The target, an SH3 domain-containing protein from Streptomyces: MNTRSLTRVAATAAALAATVLIASPTAASAAPAAPRTAPARAALTSVYIWATGVNVRHDGADADCVFYPSRGTCPTVVATVSRTTAQAHCQREGETIRDSGYSNRWWTLVELADGRVGWVNNIYIQGGEKIAGVPDCSW

The starting antibody Fv: VH: QVQLVQSGAEVKKPGASVKVSCKAFGYTSTNKRIHWVRQAPGQGLEWVGWIRLNSGDTNYAQKFQGRVTMTRDTSISTAYMELSRLRSDDTAVYYCARLTFDVFGPTPSAYWGQGTMVTVSS VL: DIQMTQSPSSVSASVGDRVTIACRASQSTNGLRNWYQQRPGKAPQLLIYAADKLQSGVPSRFSGSGSGTDFTLTINSLQPEDFATYYCQQHYEGIWTFGGGTKLEIK

A model of the two together, with the target as the first chain:
């Protein structure tokens, strides 16, 4: 699914153009500090989750989830998101997800605007099979 | 700091069942996955399966399908492994274990119970 | 059901020696590859994770390497406390598979 374009509604004439104006709530407000010792986030890659109803999965500190991201190893859904930007920490191979005639074995560890962190399969992230600019996970 | 404490040694006859417990201390959530591993005397490590404490979901090694049942009691953070129709070659030390990794923390942590000796003899 | 082949099954060595233990997976996966040390009567302890990364508190004389199907554990300059049994492990899709073990004995 492609990114939707923002369009303004003109008020004149009877021509009906159904245009959705989306105010960009790109608030630079600080999210609560995450309970982690991770390095500073000066240069995380911004990614776009293009699909709707996308589960963000993180099963705490379970190594089965961390080292092989999958629906089975990461059954905990920490958020469900749609058509939103997130910050990508890294990507790693895990379960191949097949959806709507596409497949992808790569998963990206994303951080949402509210600081929640979890795995999203790259099939739902705008870009190629591997997302350009997102490093491989160092583990 | 997670600590896993197991029930004491068991002596059983062939055909009986044994149920070993593994209590987790120092956890911060109930979504822990507990693995069970056994080791016959003088032999290597053999994976039996796992259970998730929060959901009760299980996964058993093919060798133990039909003989092993894993359960839990979330109110006391305890996992159980029951092995039925015991044979002499089920004599082993049975360990519970958990491997953790915090993606923003230091290195992984591996936690093993002290082991439970199960002896099956006629 | 052996999917990890570990060699040698035993090795006799002296303090100060260099020892290398090999592990071969029956198929190539992107699974987590770990090494454990087990002393007699004790539970295994994690030494190396992800093929080549030292667990916290493990001396630098231990190292791991390898990719694909072939992995090694190397101990440089053996110490008396290193005489134990060593296991490789694969952690893939939530399933744990162990090598057969290598018993390291004092010569």

The site centered on an acidic stretch of the target, Asp59, Asp62 and Asp64, which ran from a loop into a short helix. Beside it, Ala63, Val66 and Phe67 joined Leu109 and Trp139 in a hydrophobic patch. Antibody residues here carry VH or VL, all others are the target's, and numbering is sequential along each chain. Both the structures and the binding effects were computed rather than measured, so read every outcome as a prediction.

The first variant changed VL His91 to Ser in CDR-L3. The histidine had rested against Ala63 and Asp64 and hydrogen-bonded to the latter. Predicted binding was essentially unchanged, and the start remained the incumbent, the best design so far. In a shifted pose, serine kept the hydrogen bond, suggesting that the ring's packing was dispensable.

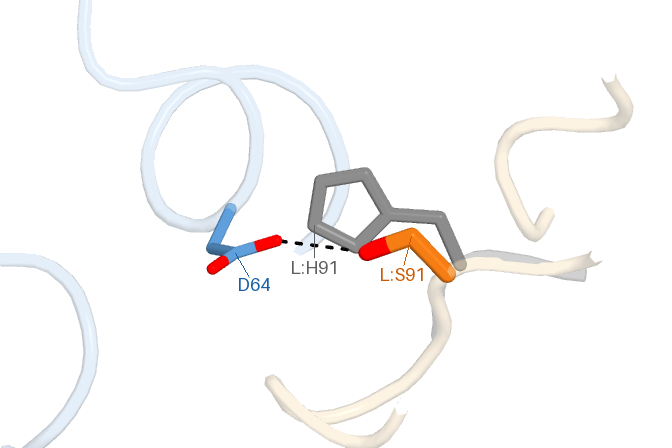
VL His91 to Ser near Asp64, with the old binder laid onto the new pose, the old side chain gray, the new one orange and the target blue. Dashes in these pictures mark polar contacts in a single prediction; the description keeps to bonds found in a majority of the models.

In CDR-H1, VH Asn31 to Arg replaced a hydrogen-bond partner of Asp59. The modelled interaction stayed about as strong, and the edit was not kept. Arginine only grazed Asp59 and Thr76, while VH Arg33 lost its salt bridge to Asp64. Extra positive charge here apparently bought little.

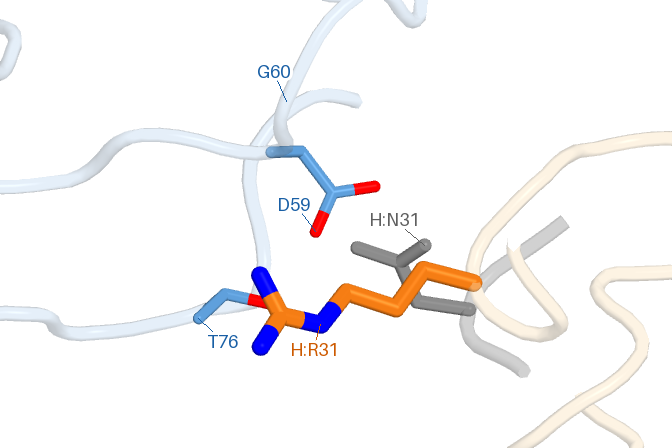
VH Asn31 to Arg, with Asp59, Gly60 and Thr76.

VH Asn31 to Lys was then paired with VH Phe101 to Leu. The phenylalanine, in CDR-H3, had lain across Ala63, Val66, Phe67 and Trp139, its backbone hydrogen-bonded to that of Ala61. The pair was predicted to diminish binding sharply. No reliable pose emerged, and although losing the ring was a plausible cause, neither edit was tested alone.

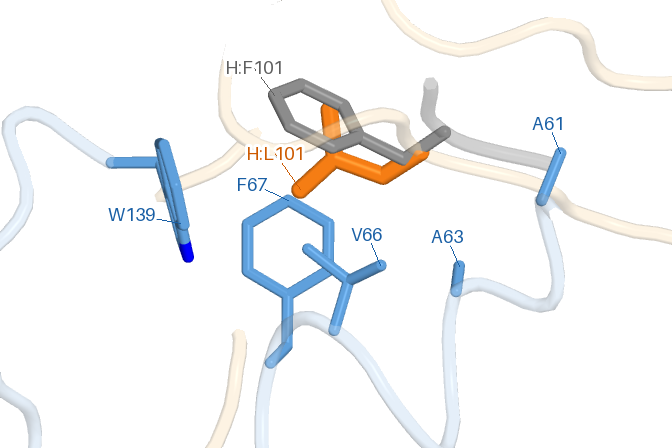
VH Phe101 to Leu, laid onto the earlier pose beside Ala63, Val66, Phe67 and Trp139.

VH Phe101 to Glu exchanged that same ring for a carboxylate, with no accompanying edit. Predicted binding was far weaker. The antibody could not be placed with confidence, probably because glutamate both gave up hydrophobic packing and brought negative charge toward an acidic site.

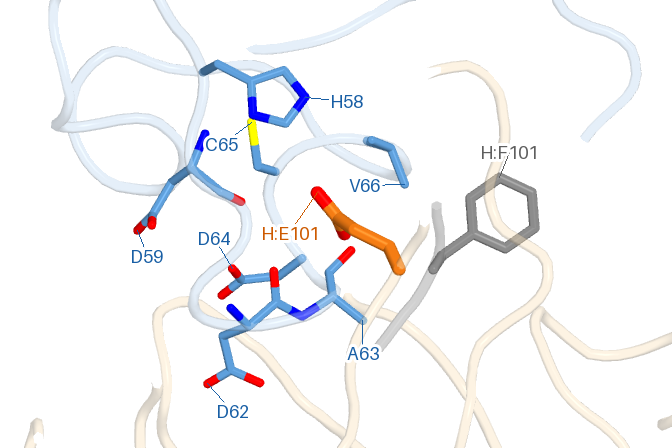
VH Phe101 to Glu, with Asp59, Asp62, Ala63, Asp64 and Val66.

Another variant combined VH Phe101 to Val with VH Arg33 to His. The CDR-H1 arginine had formed salt bridges with Asp62 and Asp64 and a hydrogen bond to the Thr73 backbone. Together the edits were predicted to destabilize the complex. The pose was uncertain, and the lost charge, the lost ring or both could have been responsible.

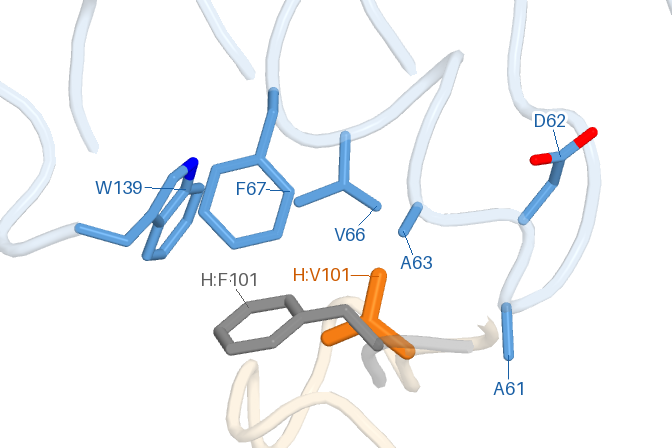
VH Phe101 to Val, laid onto the earlier pose beside Ala63, Val66, Phe67 and Trp139.

In CDR-L2, VL Lys53 to Val replaced a side chain that hydrogen-bonded to the Ser138 backbone. The modelled interaction got weaker, leaving no trustworthy pose. The contacts did not explain this, since the same bond had vanished without cost in the VL Ser91 variant.

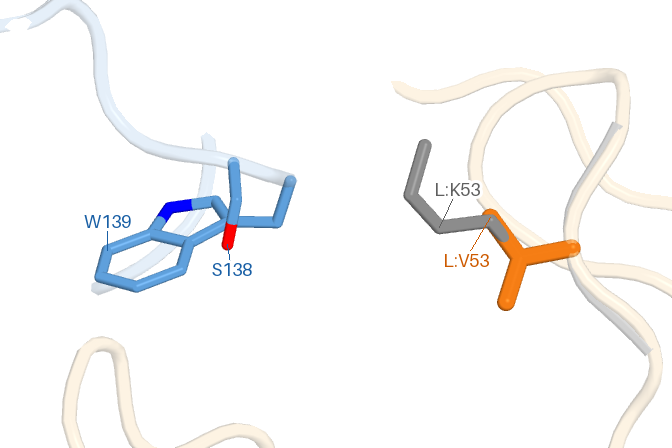
VL Lys53 to Val, laid onto the earlier pose near Ser138 and Trp139.

VH Pro108 to Leu altered a CDR-H3 residue that had no consistent contact with the target. This was predicted to boost binding, and the variant became the incumbent. Leucine only brushed Ala63 and Phe67, but VL Trp96 gained a hydrogen bond to Asp64 and VH Arg33 settled against Asp62. Removing proline's backbone constraint may have let the surrounding interface adjust.

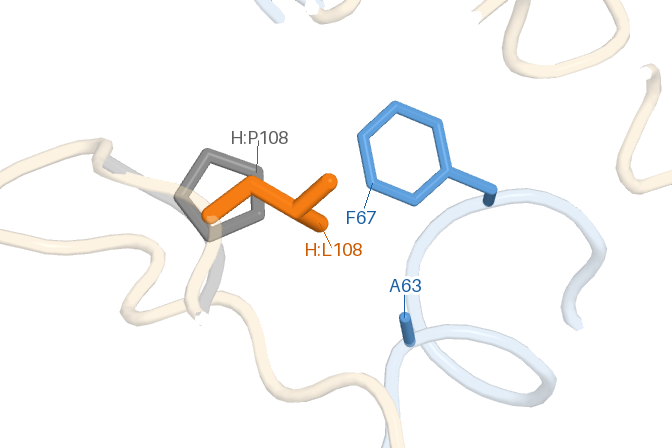
VH Pro108 to Leu, with Ala63 and Phe67.

On that background, VH Phe104 to Tyr added a hydroxyl to a CDR-H3 ring that sat against the strand residues His89 and Val117. Predicted binding was weaker. Tyrosine held no lasting contact, and the VL Trp96 bond to Asp64 disappeared. The hydroxyl was perhaps too polar or too bulky for that spot.

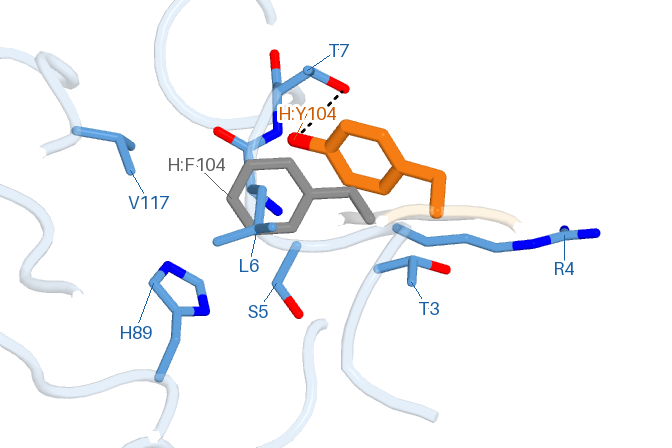
VH Phe104 to Tyr, with His89, Val117 and the target segment from Thr3 to Thr7.

VH Phe101 to Tyr made the same substitution on the ring covering the hydrophobic patch. Predicted binding hardly moved, so the incumbent stood. Tyrosine lost the Ala63 contact but kept Val66, Phe67, Trp139 and the backbone bond to Ala61. Alongside the leucine, glutamate and valine variants, this suggested a preference for an aromatic ring.

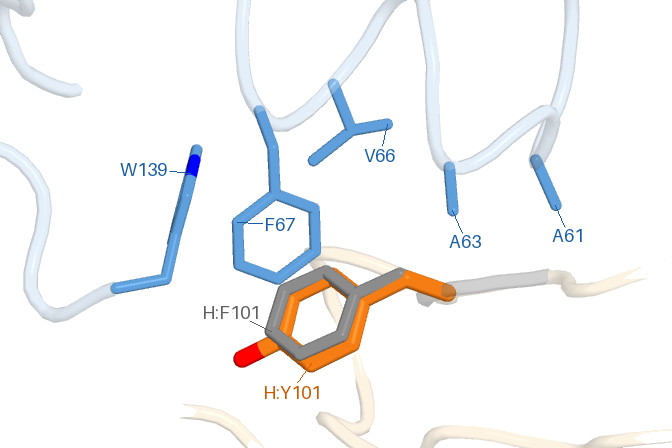
VH Phe101 to Tyr, with Ala61, Ala63, Val66, Phe67 and Trp139.

Next came VH Arg33 to Tyr. In the incumbent, the arginine paired with Asp59, Asp62 and Asp64. The edit was predicted to destabilize the complex. The pose shifted, with tyrosine lying against Asp62, Asp64 and Thr73 and hydrogen-bonding to the backbones of Gly72 and Thr73. These contacts apparently could not replace a positive charge among the aspartates.

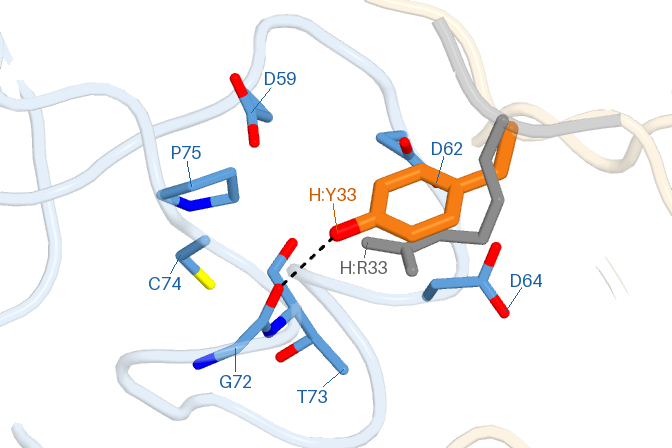
VH Arg33 to Tyr, with the old binder laid onto the new pose near Asp59, Asp62, Asp64, Gly72 and Thr73.

VH His35 to Ile, in CDR-H1, was tried together with VL His91 to Tyr. Both histidines had hydrogen-bonded to Asp64. The modelled interaction got much weaker, and no dependable pose was found. Disrupting the polar surroundings of Asp64 was a likely reason, though the effect could not be assigned to either edit.

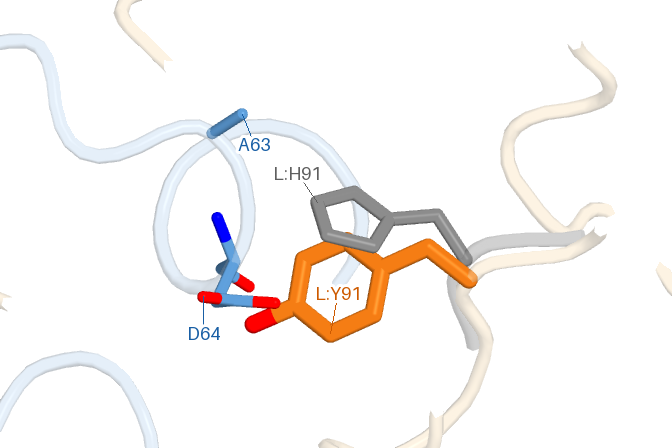
VL His91 to Tyr, laid onto the earlier pose beside Ala63 and Asp64.

VH Arg33 to Lys put an amine in place of the guanidinium that had bridged the aspartates. Predicted binding was stronger, and this variant took over as the incumbent. Lysine lay against Asp62 and formed a salt bridge with Asp64. Meanwhile VH Arg98 paired with Asp62 and VH Leu108 closed onto Phe67, but both contacts had also appeared with tyrosine here. The likelier explanation was a slimmer side chain that kept the charge, which tyrosine and histidine would largely lack.

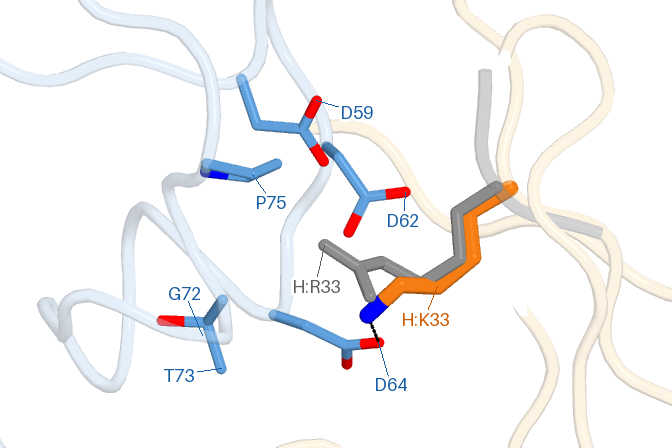
VH Arg33 to Lys, with Asp59, Asp62, Asp64 and Thr73.

VH Asn31 to Phe was then combined with VL His91 to Ser. By now the asparagine had no persistent contact, while the histidine still bonded to Asp64. The combination was predicted to stabilize the complex, and both edits were carried forward. Phenylalanine packed against His58 and Thr76, and serine preserved the Asp64 bond. Serine's earlier neutrality pointed to the new aromatic packing as the cause, although that test was on a different background.

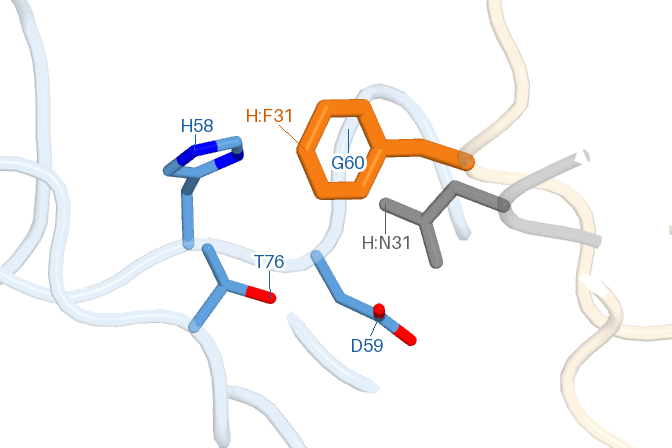
VH Asn31 to Phe, with His58, Asp59, Gly60 and Thr76.

VH Arg98 to Tyr changed the CDR-H3 residue that had come to form a salt bridge with Asp62. It was predicted to diminish binding and was not kept. Tyrosine made only glancing contact with Ala61 and Asp62, so the missing charge pair was the probable cause.

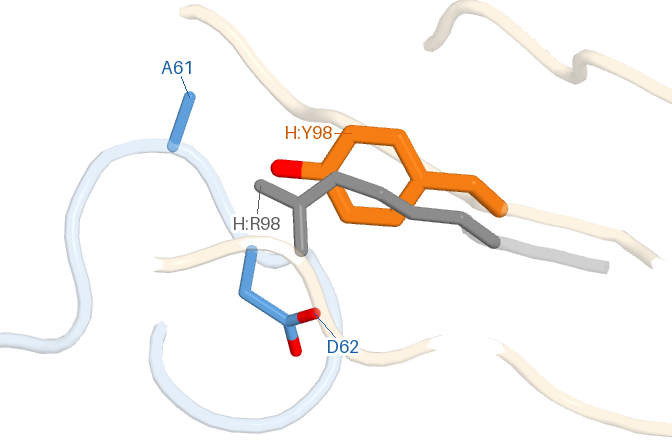
VH Arg98 to Tyr, with Ala61 and Asp62.

The best design in the series differed from the start by VH Phe31, VH Lys33, VH Leu108 and VL Ser91, and its predicted binding was far stronger.

Its sequences: VH: QVQLVQSGAEVKKPGASVKVSCKAFGYTSTFKKIHWVRQAPGQGLEWVGWIRLNSGDTNYAQKFQGRVTMTRDTSISTAYMELSRLRSDDTAVYYCARLTFDVFGPTLSAYWGQGTMVTVSS VL: DIQMTQSPSSVSASVGDRVTIACRASQSTNGLRNWYQQRPGKAPQLLIYAADKLQSGVPSRFSGSGSGTDFTLTINSLQPEDFATYYCQQSYEGIWTFGGGTKLEIK

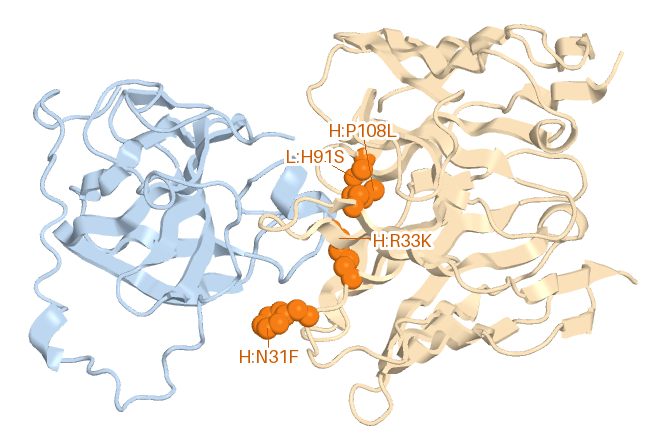
The whole final complex, with the target pale blue, the binder pale orange and the side chains that differ from the start as orange spheres.

Against this target, the predictions favored positive charge placed directly at the aspartates: lysine at VH 33 for Asp62 and Asp64, and arginine at VH 98 for Asp62, with the unvaried VH Arg52 meeting Asp59. Asp64 also took hydrogen bonds from VH His35, VL Trp96 and VL 91, where a small serine sufficed.

For packing, they favored an aromatic ring at VH 101 over Val66, Phe67 and Trp139, phenylalanine at VH 104 against His89 and Val117, and leucine at VH 108 beside Phe67. Phenylalanine at VH 31, against His58 and Thr76, probably helped too. They disfavored an acid at VH 101, a hydroxyl on the VH 104 ring, trading the charge at VH 33 or VH 98 for tyrosine, and valine at VL 53. On the evidence of paired edits only, they also argued against aliphatic residues at VH 101 and against nonpolar or bulky replacements around Asp64.